Side-chain swaps in a nanobody against an HTH cro/C1-type domain-containing protein

The target was an HTH cro/C1-type domain-containing protein from Pseudomonadota: MNAPTDVQIINDADGKPAFVVIPYAQYLAQKIEPDLIPHEVVSRIVDGATPIRAWREHLNLTQDEVAKRMGITQPAFAQQETVSKPRKATREKIAAAFGITANQLEL

The starting nanobody, numbered sequentially and not by an antibody scheme, was: QLQLVESGGGLVQAGGSLRLSCTASGSIDLAGWFRQGPGKEREFVAVIRFSDDKKNYVDSVKGRFTISRDNAKNTLYLQMNSLKSEDTAVYYCAALRDRGGGIALYWGKGTRVTVSS

The two are predicted to dock like this:
Amino acid sequence: MNAPTDVQIINDADGKPAFVVIPYAQYLAQKIEPDLIPHEVVSRIVDGATPIRAWREHLNLTQDEVAKRMGITQPAFAQQETVSKPRKATREKIAAAFGITANQLEL
Amino acid sequence: QLQLVESGGGLVQAGGSLRLSCTASGSIDLAGWFRQGPGKEREFVAVIRFSDDKKNYVDSVKGRFTISRDNAKNTLYLQMNSLKSEDTAVYYCAALRDRGGGIALYWGKGTRVTVSS
Repeated sequence: MNAPTDVQIINDADGKPAFVVIPYAQYLAQKIEPDLIPHEVVSRIVDGATPIRAWREHLNLTQDEVAKRMGITQPAFAQQETVSKPRKATREKIAAAFGITANQLEL
Repeated sequence: QLQLVESGGGLVQAGGSLRLSCTASGSIDLAGWFRQGPGKEREFVAVIRFSDDKKNYVDSVKGRFTISRDNAKNTLYLQMNSLKSEDTAVYYCAALRDRGGGIALYWGKGTRVTVSS
């Protein structure tokens, strides 16, 4: 049975989320572990997707959108996306374009 | 914190076999092996999902390496057959653990494998 009070959402008068109440230990775990990877991303990688593609699809970004953020052409990004073991510098640039940490692409 | 301890590395002649082990200090959801050869970036070798035994390998080791696990011992294995000199590397165990809000990645210290010709 899931604990119903692990995460609580308190809505404002309009019914929109205003506050999140979480246990302090959970807050500390999230702060200590900023490099967590979404389950969907890991599942896609296990199924054969490159980490870059798994993240891009998870974030609902097109190759063109990512390429624009990086200042490169869409075909150049598409080629980088096929690499299962990108160089560190490439990981850092793509992670920045995704708004994630480079460690989250290290799979 | 999850601790990972690899063992089974060593010196082996080309064509030989080794079995690597990685024991975790707690439960694992997904685990795999990576390797780093001299002067190279660390690269993916094999992965196994503990819930359903789903496996994937890098093309260069398919048919030669087999990943497996013993869930009761929290242990991951890599059986490496038909070893080649290009398999020489430090092999790292990596494990993924569900933390509720996402998946955490942990690394072992590595075990050295040297394949002599």

All structures and outcomes described here were computed, and none has been tested in the laboratory.

The first trial made the swap I103L in the binder's third hypervariable loop, CDR3. Ile103 had no assignable contacts, since the starting design could not be placed reliably on the target. The swap was predicted to stabilize the complex greatly, and this variant became the baseline for subsequent edits. Leu103 formed a main-chain hydrogen bond with target Ile37 and lay against the helical target residues His39 and Val42. Isoleucine, which branches nearer the backbone, may have fitted this space poorly.

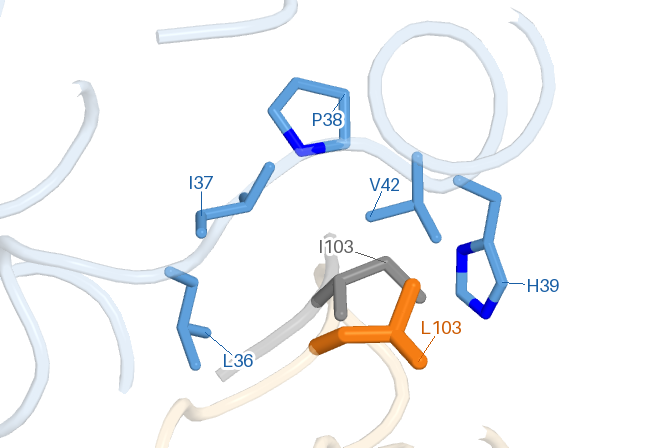
I103L beside target Ile37, His39 and Val42, with the old side chain gray, the new one orange and target residues blue. Each close-up shows one of several predicted models, with close polar atoms joined by dashes; the text follows the consensus of the predictions, so the two can differ.

L105K, also in CDR3, replaced a leucine that rested on target Leu107. The variant was inferior by the score and was dropped. Lys105 hydrogen-bonded to the backbone of target Asn103 and Glu106, but these polar bonds apparently did not repay the loss of a hydrophobic contact.

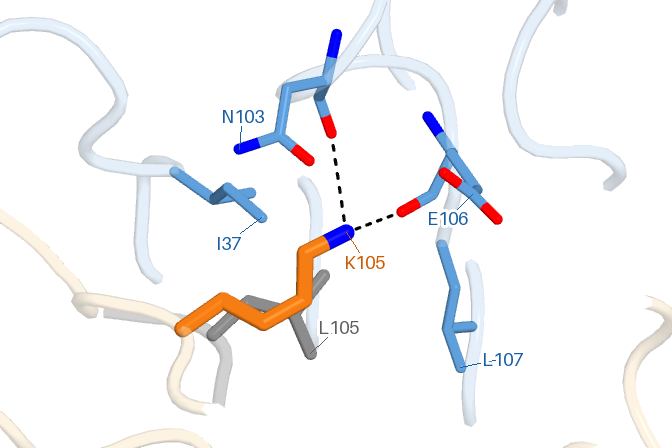
L105K with target Asn103, Glu106 and Leu107.

In the CDR2 region, K54H changed a lysine that lay against target Val46 and formed a salt bridge with target Asp47. The score was essentially unchanged, and the baseline kept lysine. His54 only grazed Val46, suggesting that the salt bridge contributed little.

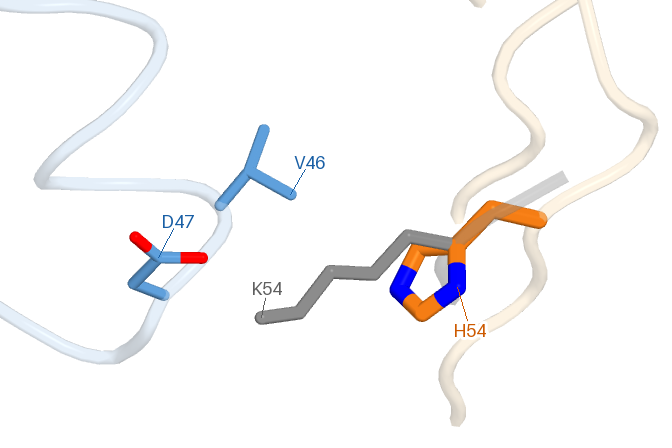
K54H with target Val46 and Asp47.

G101F put an aromatic ring on a CDR3 glycine that had only brushed target Leu36. It was predicted to stabilize the complex and entered the baseline. Phe101 reached Ala25, Gln26 and Ala29 on a target helix, where the small alanines probably left an accessible nonpolar surface for the ring to cover.

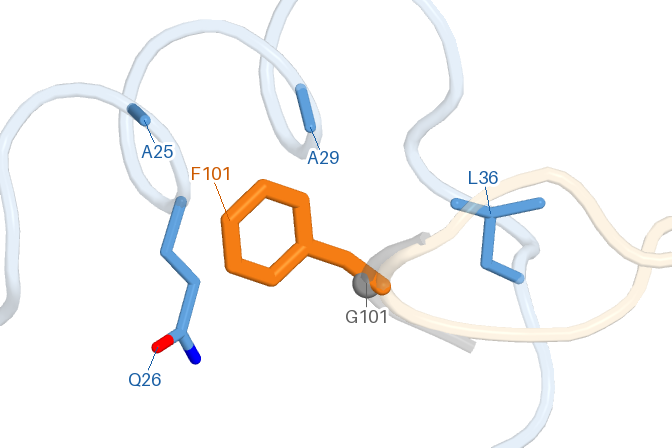
G101F with target Ala25, Gln26, Ala29 and Leu36.

D98Y replaced a CDR3 aspartate that both touched and hydrogen-bonded to target His39. The result was inferior by the score, so aspartate stayed. Tyr98 still touched the histidine but lacked the hydrogen bond, which a short carboxylate was presumably better placed to make.

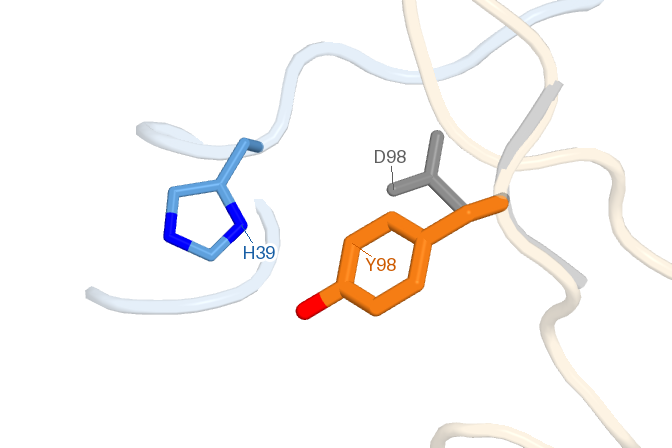
D98Y with target His39.

R49S shortened a CDR2 arginine that made glancing contact with target Ser43 and Val46. The variant scored level with the baseline and was not adopted. Ser49 had no persistent partner, so this position seemed to contribute little.

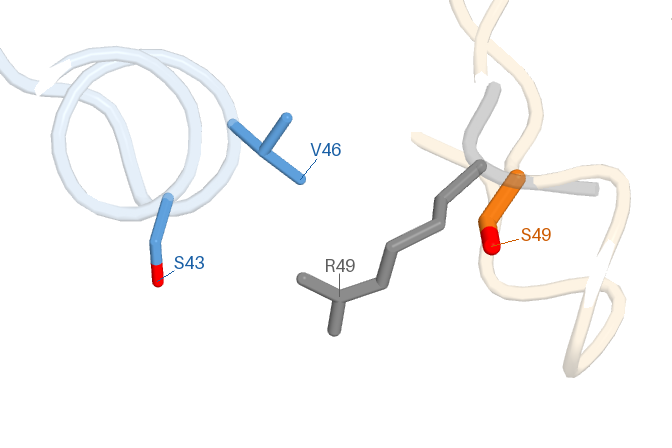
R49S with target Ser43 and Val46.

L103K exchanged the leucine that bonded to the backbone of target Ile37 and leaned on target His39 and Val42. The swap was predicted to destabilize the complex severely and was discarded. The binder could no longer be placed reliably, probably because burying a charged amine against this largely nonpolar patch was too costly.

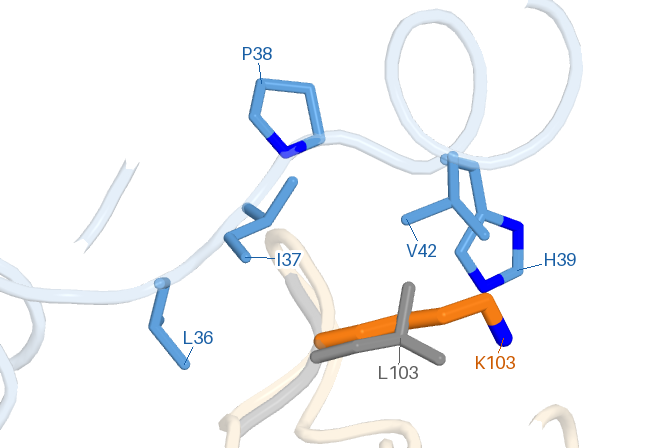
L103K with target Ile37, His39 and Val42.

G100R added a long, charged side chain to a CDR3 glycine that lightly touched target His39. By the score it was far inferior, and glycine was retained. Arg100 found no lasting partner, while binder Asp98 and Arg99 lost their packing against target His39 and Glu33, respectively. The loop may have needed glycine's flexibility to position its neighbors.

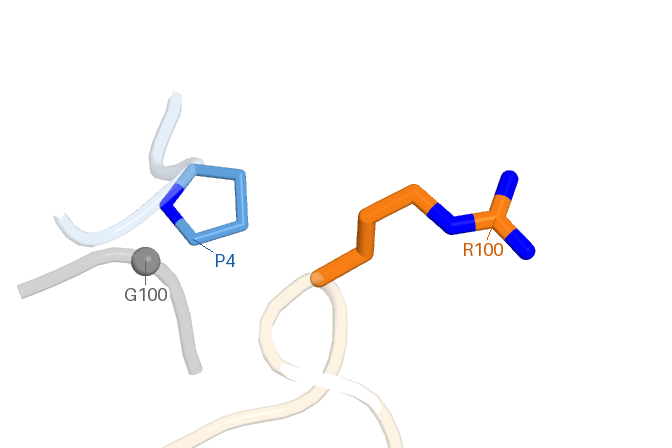
G100R near target Pro4, with the old binder superimposed on the new pose.

A104P altered a CDR3 alanine in marginal contact with target Glu33 and Leu36. Strong destabilization of the complex was predicted, and the baseline stood. Pro104 pressed more closely on both residues, but the binder shifted and its Asp98 lost hold of target His39. Proline's ring restricts the backbone and may have distorted the segment beside binder Leu103.

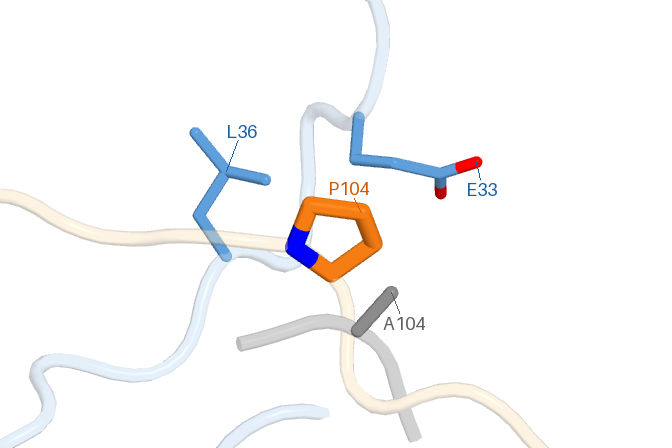
A104P with target Glu33 and Leu36.

L103Y placed an aromatic side chain where leucine met target His39 and Val42 and bonded to target Ile37. This variant was superior by the score and became the baseline. Tyr103 kept the same partners, so the contacts alone did not explain the gain. A broad, flat ring may have covered the histidine and valine more fully.

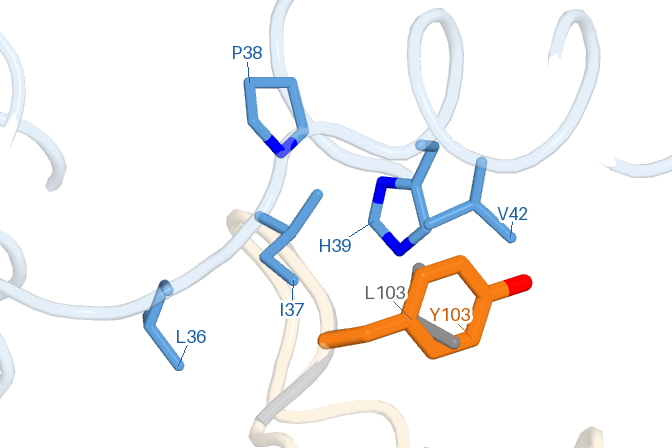
L103Y with target Ile37, His39 and Val42.

Y103F removed the hydroxyl from that ring, which sat against target His39 and Val42. The score scarcely moved, and tyrosine was carried forward. Phe103 preserved both contacts and the main-chain bond to target Ile37, implying that the ring mattered more than its hydroxyl.

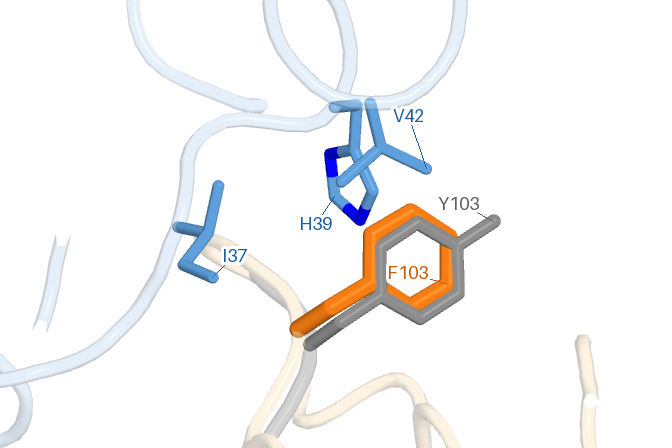
Y103F with target Ile37, His39 and Val42.

Near the start of CDR3, L96N substituted an amide for a leucine that contacted target Val42. It was predicted to destabilize the complex greatly and was rejected. No dependable pose remained. Since asparagine is not much smaller than leucine, the likely cause was its polarity within the hydrophobic cluster around Val42.

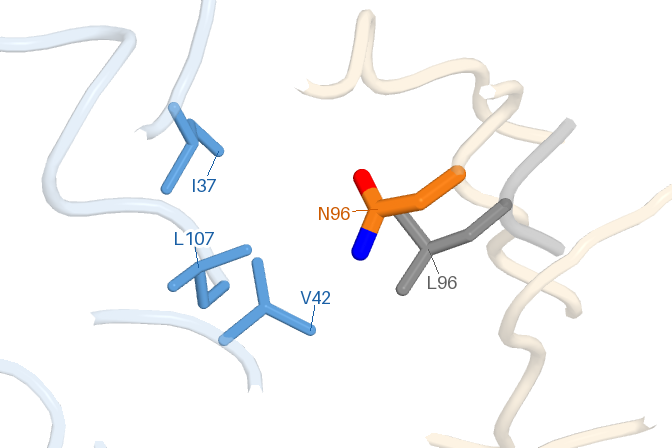
L96N with target Ile37, Val42 and Leu107.

G102R changed a CDR3 glycine that skimmed the target from Leu36 to His39. The variant proved far inferior by the score and was set aside. Arg102 lay along target Leu36, Ile37 and Pro38 and hydrogen-bonded to the Leu36 backbone, but binder Asp98 lost its packing against target His39, as did binder Phe101 against target Ala25. The added bulk seemed to displace its neighbors.

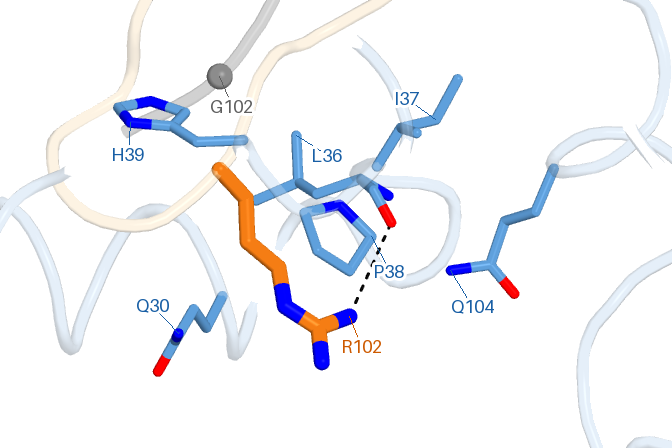
G102R with target Leu36, Ile37, Pro38 and His39.

G102K put lysine at the same glycine, alongside target Leu36 to His39. This too was predicted to destabilize the complex strongly, leaving the baseline unchanged. Lys102 met target Leu36, Ile37 and Pro38, while binder Phe101 left target Ala25 and Gln26 for target Val7 and a main-chain bond with target His39. The loop had apparently rearranged to make room.

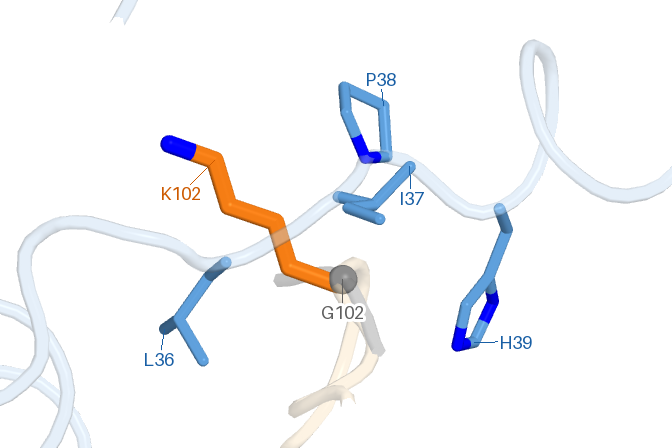
G102K with target Leu36 to His39, the old binder being superimposed on the new pose.

At the end of the CDR2 region, N56D introduced a negative charge where asparagine had loosely approached target Ile45 to Gly48. The variant was inferior by the score and was not kept. Asp56 made no stable contact, perhaps because target Asp47 repelled it, and the salt bridge from binder Glu41 to target Arg91 also disappeared.

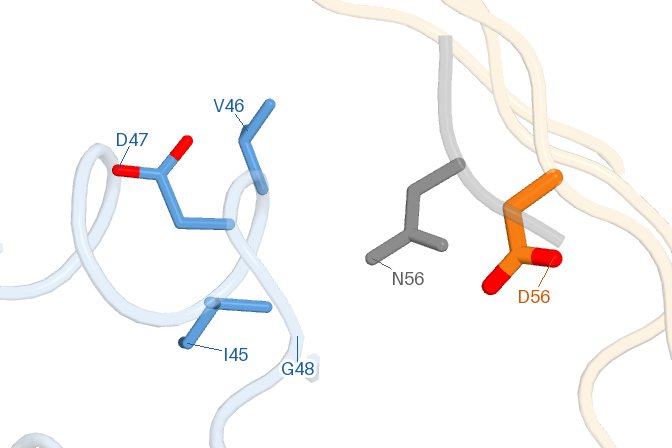
N56D with target Ile45, Val46, Asp47 and Gly48.

G102T gave a small, uncharged side chain to the glycine bordering target Leu36 to His39. It was far inferior by the score, and glycine again stayed. Thr102 contacted target Leu36, Ile37 and Pro38, and new hydrogen bonds appeared nearby, yet binder Asp98 once more lost its packing against target His39. Charge therefore could not explain all the results at this position; limited room, or a backbone conformation favoring glycine, could.

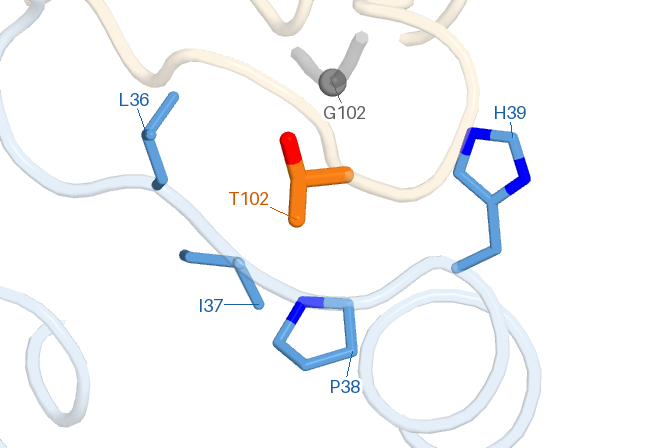
G102T with target Leu36, Ile37, Pro38 and His39.

K54M substituted a neutral chain of similar length for the lysine that touched target Val46 and paired with target Asp47. The score was comparable, and the baseline was retained. Met54 kept the valine contact without the salt bridge, supporting the inference from histidine that the charge was dispensable.

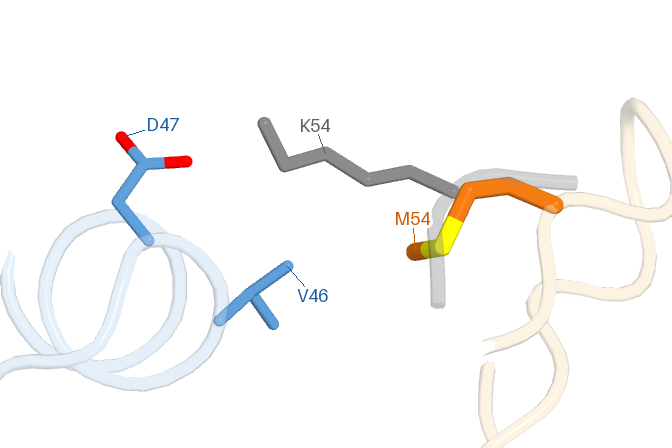
K54M with target Val46 and Asp47.

The best design overall carried G101F/I103Y relative to the start. It was far superior to the start by the score, and its interface was predicted with confidence. Its sequence was: QLQLVESGGGLVQAGGSLRLSCTASGSIDLAGWFRQGPGKEREFVAVIRFSDDKKNYVDSVKGRFTISRDNAKNTLYLQMNSLKSEDTAVYYCAALRDRGFGYALYWGKGTRVTVSS

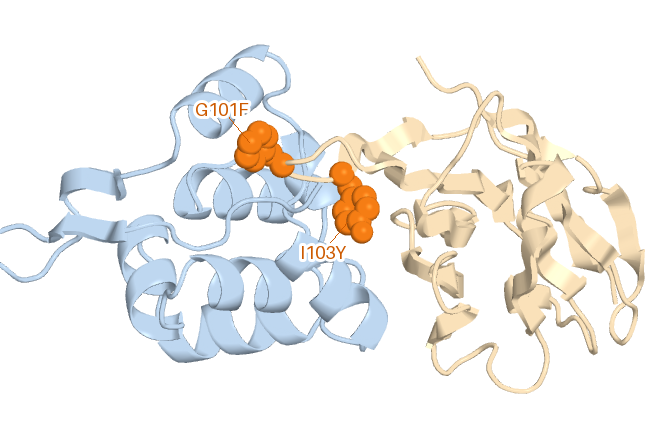
The final complex, with the target pale blue, the binder pale orange and the side chains changed by G101F/I103Y as orange spheres.

Taken together, the predictions favored a binder whose CDR3 lay along target Leu36 to His39 and covered target Val42 with nonpolar side chains. Binder position 103 did best with tyrosine or phenylalanine, its backbone bonded to target Ile37, and Phe101 extended the interface to the helix bearing target Ala25 and Ala29. Leucines were preferred at binder positions 96 and 105, facing target Val42 and Leu107, as was aspartate at 98 for its hydrogen bond to target His39. Binder positions 49 and 54 tolerated the swaps tried.

The predictions disfavored lysine at binder positions 103 and 105, asparagine at 96, aspartate at 56 and proline at 104. They also favored leaving binder Gly100 and Gly102 alone, probably because the shape of the loop was worth more than any contact a side chain could add there.